What a nanobody needs to hold an acidic helix on a GIY-YIG domain

The residue that gives this site its character is an aspartate in a helix of the target. It has acidic neighbours close by, so the patch carries concentrated negative charge. The target is a GIY-YIG domain-containing protein from Dehalococcoidia bacterium, a member of a family best known for DNA-cutting enzymes. The binder is a nanobody, a single antibody domain that grips mostly through three loops, CDR1, CDR2 and CDR3. Everything here, structures and outcomes alike, is computed; nothing was measured in a laboratory.

Target sequence: MAKLRDTWLYELKDSNRIVYLGISNDPDDRVIQHRNAGKRFTHANVKSVALTRESAERREKEEIQRYQRQHGGRSPKYNRAKTY
Starting nanobody: EVQLVESGGGLVQPGGSLRLSCAASGVTFTNSVMGWFRQAPGKGREFVATHVIKGNSARTNYADSVKGRFTISRDNAGNSVYLQMNSLRAEDTAVYYCLFERWTSGPGRKYTAYWGQGTQVTVSS

Computed backbone of the complex, before any changes:
Amino acid sequence: MAKLRDTWLYELKDSNRIVYLGISNDPDDRVIQHRNAGKRFTHANVKSVALTRESAERREKEEIQRYQRQHGGRSPKYNRAKTY
Amino acid sequence: EVQLVESGGGLVQPGGSLRLSCAASGVTFTNSVMGWFRQAPGKGREFVATHVIKGNSARTNYADSVKGRFTISRDNAGNSVYLQMNSLRAEDTAVYYCLFERWTSGPGRKYTAYWGQGTQVTVSS
Repeated sequence: MAKLRDTWLYELKDSNRIVYLGISNDPDDRVIQHRNAGKRFTHANVKSVALTRESAERREKEEIQRYQRQHGGRSPKYNRAKTY
Repeated sequence: EVQLVESGGGLVQPGGSLRLSCAASGVTFTNSVMGWFRQAPGKGREFVATHVIKGNSARTNYADSVKGRFTISRDNAGNSVYLQMNSLRAEDTAVYYCLFERWTSGPGRKYTAYWGQGTQVTVSS
């Protein structure tokens, strides 16, 4: 039984700074939603091939933890709370 | 590289109408958003309306504060977007910014936004 690979890791960036790390089965639409909700970023990047949801969730946690190690334990700006 | 030119702003009385236009050069017609955001003095830039083309589908989205009063449309070539603003109120006073956002296909997909310089809309007696 093959698991569905329909989930991507992506990031929002403001210039050189990562401001959000997340996963989505439709990053094109999710990036639009973030902008319409008032998040500020200059561009966004998909960071993975299509993954199973479980694998994407693991990658998301790992990438946020990597960011935290590099930034004094702080999460990216928009991973701390939902904002509009 | 991508240039956005807004027009159609001005001074209007409450209850009046304006039509904003935005023309983009170098726009592709697939996998893109055109739309309008606004910024009132002392406030952040807020979403007004977007027209999204993704593959063979298109959709529009509106902020709750403008639903039923504003209508976004996009021309057949997909390189111009319009905002028909009816029943204008004082709280609609703001600089209105055109947005164009596109994304590439394939590995390393990137989403890039471009903004116009803004056009002033003032609703006052």

Residues are numbered straight along each chain, not by an antibody scheme. The distinctive aspartate is the target's Asp28, flanked by Asp26 and Asp29. Further along the helix come Ile32 and Arg35, and beside it runs a strand containing His43, Ala44 and Val46. In the starting model, the binder's Lys54 in CDR2 and its Trp103, Arg109 and Tyr111 in CDR3 all reach Asp28. The binder's Glu101 pairs with the target's Arg35. Each mutant below is compared with the template, meaning the best design so far.

Q: How does R109V affect this binder compared with the template?

A: It probably underperforms the template, and by a wide margin. In the template, the binder's Arg109 in CDR3 forms a salt bridge with the target's Asp28, packs against Val46 and shares a backbone-to-backbone hydrogen bond with Val46. With Val109 the model finds no dependable placement, so there are no new contacts to read. A likely reason is that valine has no charge to offer an aspartate. The template stays as it is.

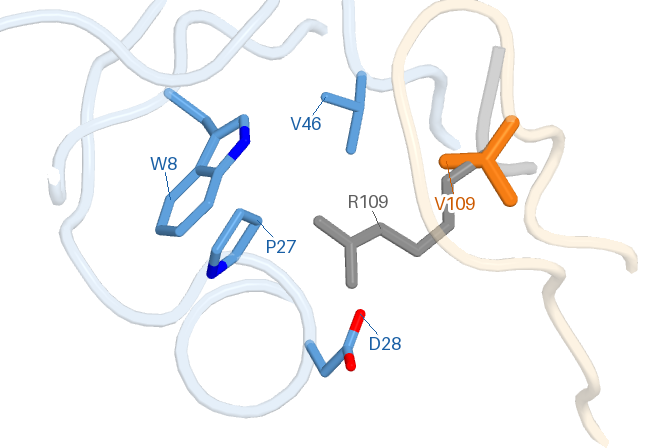
Close-up of R109V, with the old side chain in gray, the new one in orange and the target's Trp8, Pro27, Asp28 and Val46 in blue. The close-ups each come from a single predicted structure, whose polar contacts are dashed; the text follows the consensus of the predictions, so the two can differ.

Q: Does the L99A+K110Y mutant hold on to the target more tightly?

A: Seemingly not; its predicted grip loosens badly. Both mutations are in CDR3. In the template, the binder's Leu99 rests against the target's Arg35, and its Lys110 lies against His43. The double mutant gives no trustworthy pose. Alanine is smaller than leucine and may leave Arg35 less well covered, but neither mutation is tested alone, so the blame cannot be divided. The template is unchanged.

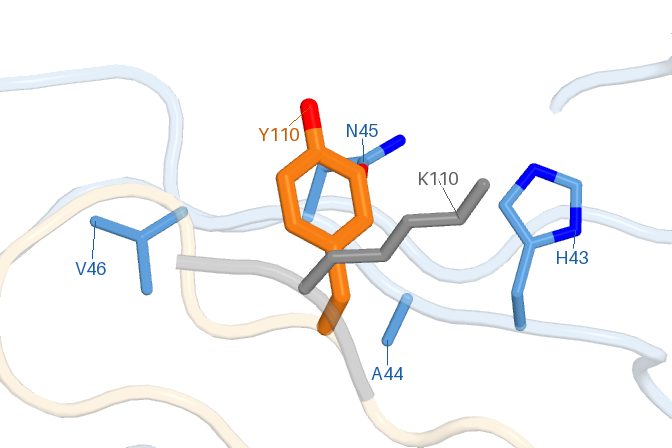
Close-up of K110Y, laid onto the earlier design's pose, with the target's His43, Ala44, Asn45 and Val46.

Q: Could you say whether E101D is a favourable change for binding the target?

A: No, it is predicted to be unfavourable, and strongly so. The binder's residue 101, in CDR3, keeps its salt bridge with the target's Arg35 after the mutation. What disappears lies elsewhere: the binder's Lys110 no longer packs on His43, and its Tyr111 no longer packs on Pro27. Aspartate is shorter than glutamate, so keeping the charge pair may pull the loop out of place. The lost contacts look modest beside so large a drop, and explain it only in part. The template stays.

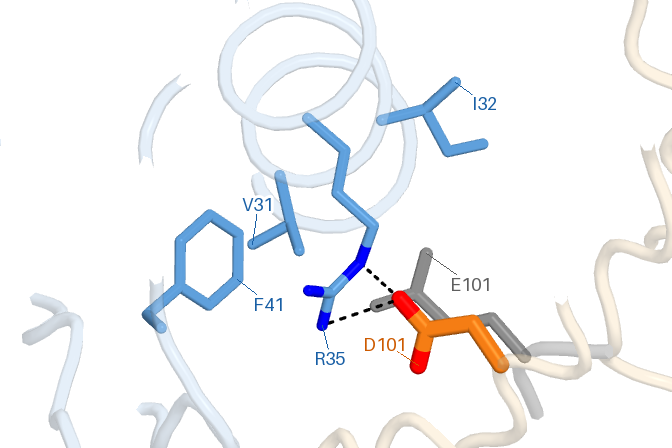
Close-up of E101D, with the target's Val31, Ile32, Arg35 and Phe41.

Q: In the computational model, does W103R+R109K tighten or loosen the complex with the target?

A: It tightens the complex, by a plain predicted margin. In CDR3, the binder's Trp103 had a hydrogen bond to Asp28 and packed on it. Arg103 instead bonds to the backbone of Asp28, and packs on both Asp28 and Ile32. Lys109 keeps everything Arg109 had: the salt bridge with Asp28, and the packing and backbone pairing with Val46. A positive charge at 103 probably suits this acidic patch, though the two mutations arrived together and the gain belongs to the pair. Both are carried forward, so the template now has Arg103 and Lys109.

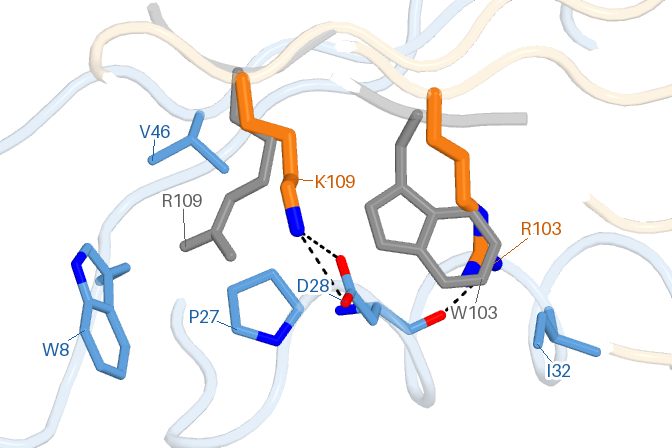
Close-up of W103R+R109K, with the target's Trp8, Pro27, Asp28, Ile32 and Val46.

Q: For binding to the target, is the P107I mutant an upgrade or a downgrade?

A: Neither; the prediction is a sideways move. The binder's Pro107 sits in CDR3 but has no lasting contact with the target, and Ile107 has none either. A residue that does not touch the partner has little direct say in the grip, which fits the result. The template is kept.

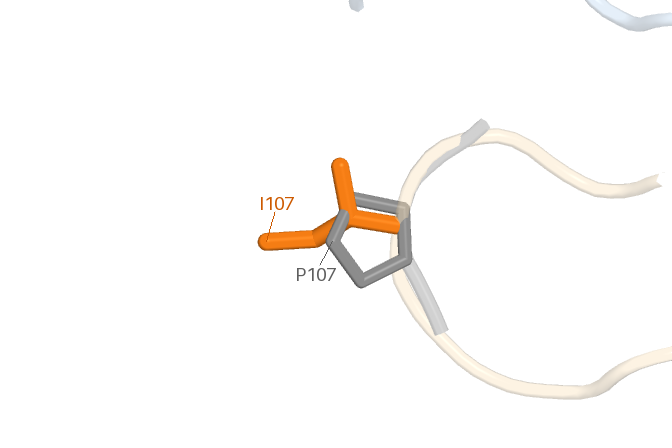
Close-up of P107I, where no target residue is close enough to be drawn.

Q: How does Y111F compare with the template?

A: It probably underperforms the template, by a plain margin. The binder's Tyr111, in CDR3, packs on the target's Pro27, Asp28, Val31, Ala44 and Val46. It also hydrogen-bonds to Asp28, both to its side chain and to its backbone, and pairs backbone to backbone with Ala44. Phe111 keeps all the packing and the Ala44 pairing, but loses both bonds to Asp28. Phenylalanine is tyrosine without the hydroxyl group, so that polar group is the likely source of the difference. Tyr111 stays in the template.

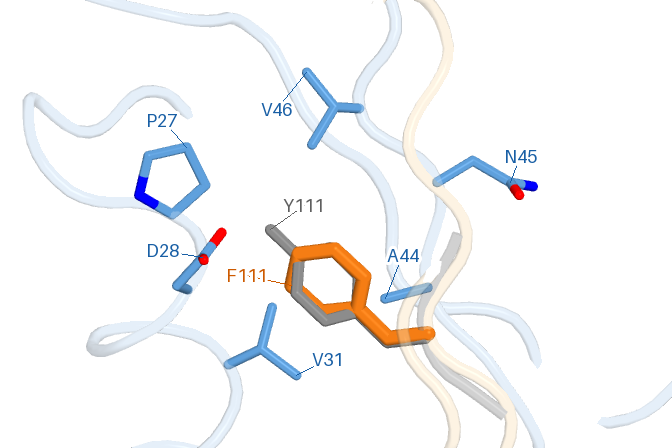
Close-up of Y111F, with the target's Pro27, Asp28, Val31, Ala44, Asn45 and Val46.

Q: Does the T112P mutant grip the target more tightly?

A: Seemingly not; the predicted grip is far weaker. The binder's Thr112, near the end of CDR3, only grazes the target's Thr42 and His43, so little direct contact is at stake. Even so, with Pro112 the model no longer settles on a reliable pose. Proline is rigid, and may disturb the stretch of chain where neighbouring Tyr111 pairs with Ala44. The template does not change.

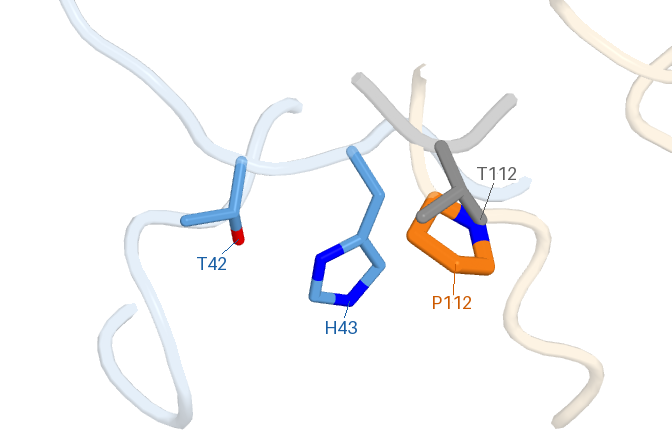
Close-up of T112P, with the target's Thr42 and His43.

Q: And is Y111F+T112P, the two together, a favourable change for binding?

A: No, it is predicted to be unfavourable, again by a large margin. The mutant has no dependable pose, so the fate of Tyr111's bonds to Asp28 and its pairing with Ala44 cannot be read. The single mutants help here. Phe111 alone costs something but leaves the complex standing, while Pro112 alone is enough to lose the pose, so the proline probably accounts for most of the damage. The template remains.

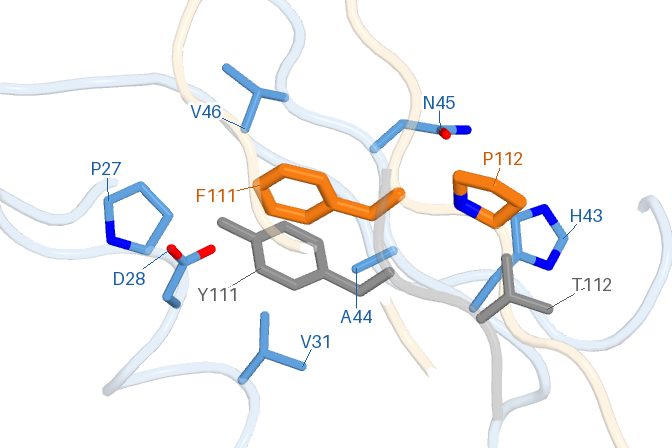
Close-up of Y111F+T112P, with the target's Pro27, Asp28, Val31, His43, Ala44, Asn45 and Val46.

Q: In the model, does V52Y tighten or loosen the complex?

A: It tightens the complex, by a plain predicted margin. The binder's Val52, in CDR2, packs on the target's Ile32. Tyr52 keeps that packing and adds a hydrogen bond to Asp29. Nearby, the binder's Lys54 moves its salt bridge from Asp28 to Asp29 and packs there too. Tyrosine offers both an aromatic face and a polar hydroxyl, which probably suits a spot where an oily residue and an acidic one lie close together. V52Y is carried forward, and the template now has Tyr52, Arg103 and Lys109.

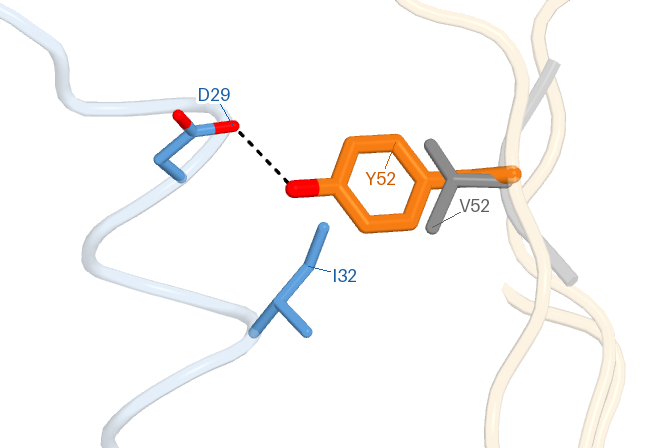
Close-up of V52Y, with the target's Asp29 and Ile32.

Q: Is the K109H mutant an upgrade or a downgrade?

A: A downgrade, and a large one by prediction. The binder's Lys109 gives up its salt bridge with Asp28 and its backbone pairing with Val46, and His109 merely brushes Ala44, Asn45 and Val46. The binder's Tyr52 and Lys54 shift towards Asp28, but Lys54 leaves Asp29 in doing so. Histidine is shorter than lysine and mostly uncharged at neutral pH, so it is probably a poor partner for the aspartate. Lys109 stays.

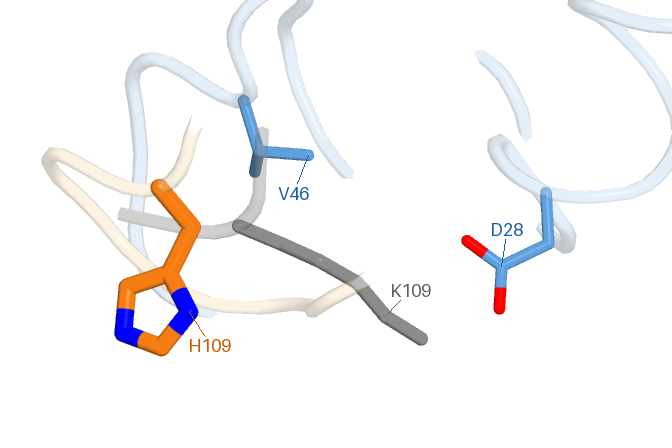
Close-up of K109H, with the target's Asp28 and Val46.

Q: How does Y111Q+A113M affect the binder compared with the template?

A: It probably underperforms the template, by a wide margin. Both positions are in CDR3. The binder's Tyr111 brings its broad packing and its bonds to Asp28, while Ala113 pairs backbone to backbone with the target's Thr42. The double mutant yields no reliable pose. Glutamine is polar but lacks tyrosine's aromatic ring, which may matter here; still, A113M is never tried alone, so its share is unknown. The template holds.

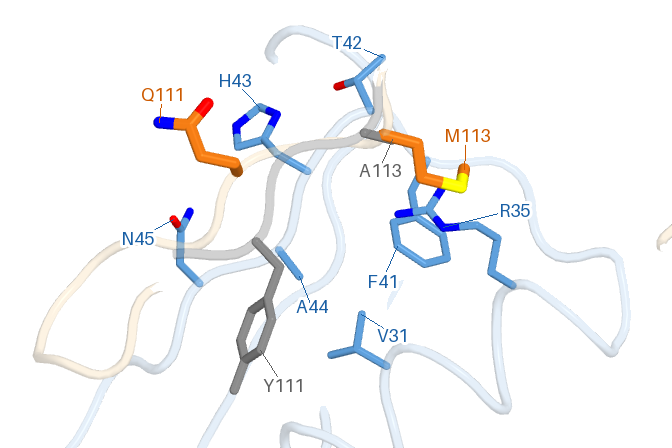
Close-up of Y111Q+A113M, laid onto the earlier design's pose, with the target's Val31, Arg35, Phe41, Thr42, His43, Ala44 and Asn45.

Q: Does R103L help the binder hold on more tightly?

A: Seemingly not; the predicted grip loosens a great deal. The binder's Arg103 loses its hydrogen bond to the backbone of Asp28 and its packing on Ile32, and Leu103 keeps only the packing on Asp28. Around it, Tyr52 comes away from Ile32, and Lys54 swaps Asp29 for Asp28. Glu101 gains packing on Ile32 and Arg35, which does not make up for the rest. Leucine is uncharged and cannot hydrogen-bond through its side chain, a likely handicap beside an aspartate. Arg103 stays.

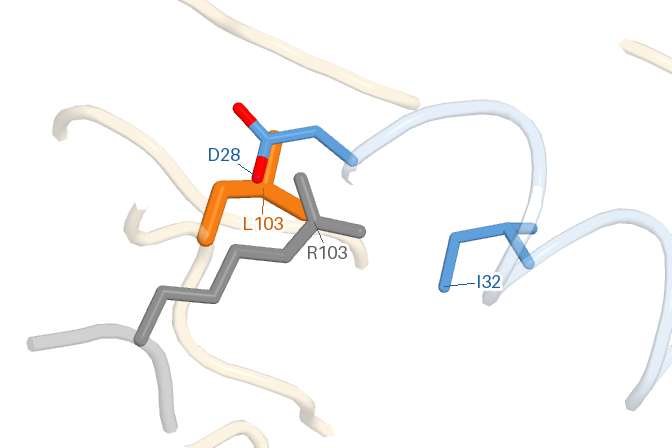
Close-up of R103L, with the target's Asp28 and Ile32.

Q: Is R103I+K109Y a favourable change?

A: No, it is predicted to be strongly unfavourable. The mutant removes two positive charges facing Asp28, the binder's Arg103 and Lys109, and the model offers no dependable pose. That loss of charge is a plausible cause, in keeping with R103L and K109H, each harmful alone. How much each mutation contributes here remains open. The template is unchanged.

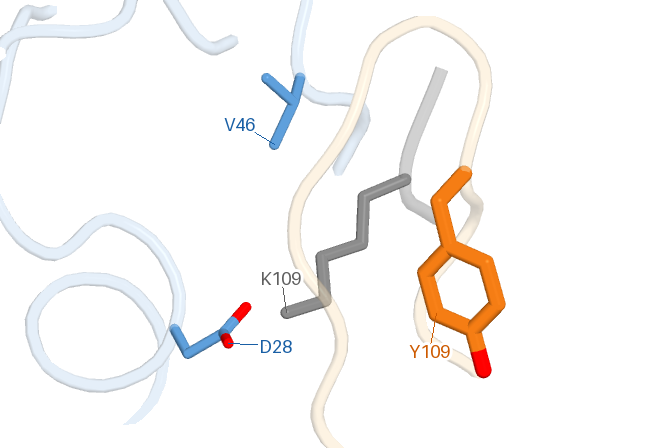
Close-up of K109Y, with the target's Asp28 and Val46.

Q: Does P107I+K109R tighten or loosen the modelled complex?

A: Neither; the predicted strength is about the same. Arg109 keeps the salt bridge with Asp28 and both links to Val46, and adds packing on the target's Pro27. Ile107 only skims Val49. Arginine and lysine are both long and positively charged, so the swap probably preserves what matters. The template stays.

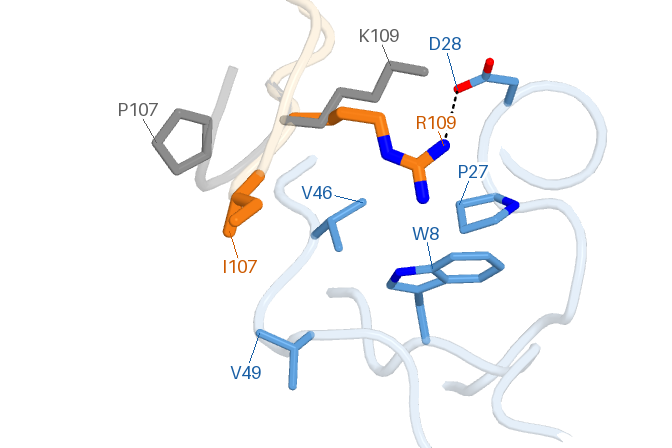
Close-up of P107I+K109R, with the target's Trp8, Pro27, Asp28, Val46 and Val49.

Q: Is K109R, on its own, an upgrade or a downgrade?

A: Neither; it is another predicted sideways move. Arg109 makes the same contacts as in the previous mutant, including the added packing on Pro27, which brings no visible benefit. Either long, positive side chain seems to serve. Lys109 is kept.

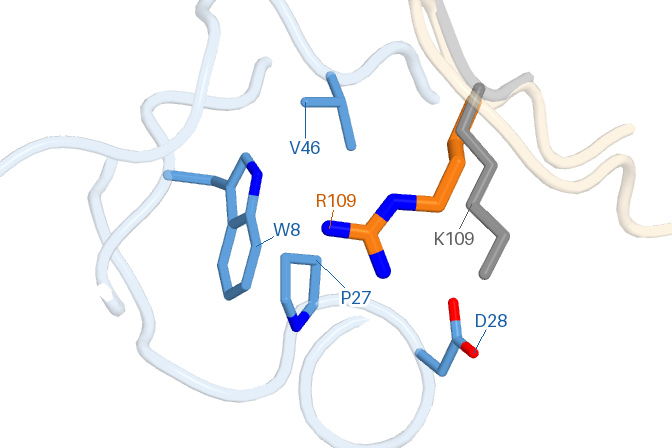
Close-up of K109R, with the target's Trp8, Pro27, Asp28 and Val46.

Q: How does E101D+Y111M compare with the template?

A: It probably underperforms the template, by a wide margin. At stake are the binder's Glu101 salt bridge with Arg35 and Tyr111's packing and bonds to Asp28. No reliable pose emerges. Methionine has neither a ring nor a hydroxyl, which may hurt, but E101D was already very costly alone in an earlier template, so the shares cannot be separated. The template stands.

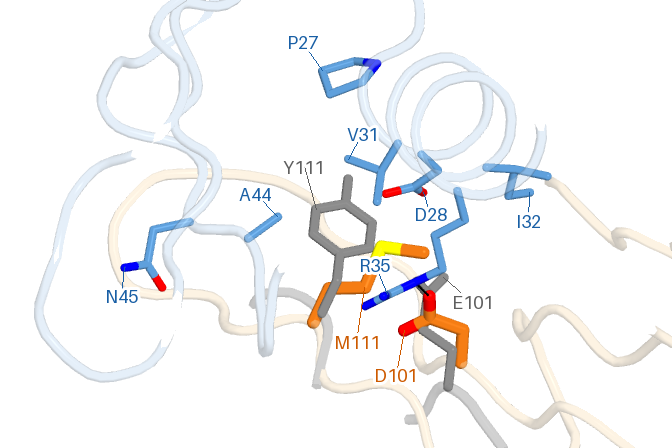
Close-up of E101D+Y111M, with the target's Pro27, Asp28, Val31, Ile32, Arg35, Ala44 and Asn45.

Q: Which design is the overall best?

A: The one carrying V52Y+W103R+R109K, predicted to be far better than the starting nanobody.

Final nanobody: EVQLVESGGGLVQPGGSLRLSCAASGVTFTNSVMGWFRQAPGKGREFVATHYIKGNSARTNYADSVKGRFTISRDNAGNSVYLQMNSLRAEDTAVYYCLFERRTSGPGKKYTAYWGQGTQVTVSS

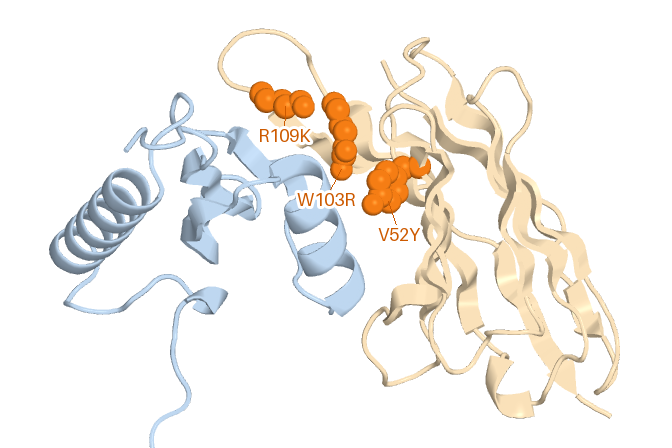
The whole final complex, with the target in pale blue, the binder in pale orange and the side chains that differ from the start as orange spheres.

Q: So what does this target want from a binder?

A: Above all, the predictions favor an answer to the acidic helix. Position 109 wants a long, positive side chain; lysine and arginine serve about equally, while histidine alone and valine alone do badly. Position 103 seems to favor arginine, which bonds to the backbone of Asp28 and covers Ile32. Leucine there is costly, though arginine's gain over tryptophan was seen only alongside R109K.

Position 111 favors tyrosine, whose ring packs widely and whose hydroxyl appears to earn its place at Asp28. Position 52 favors tyrosine over valine, touching Ile32 and Asp29 together. Position 101 favors glutamate for Arg35; the shorter aspartate keeps the salt bridge yet fares far worse, so a matching charge is not enough.

Avoid proline at 112, even though threonine there hardly meets the target. Position 107 tolerates isoleucine and offers little to gain. Leu99, Lys110 and Ala113 were changed only in company, so leaving them alone is a cautious choice, not a proven need.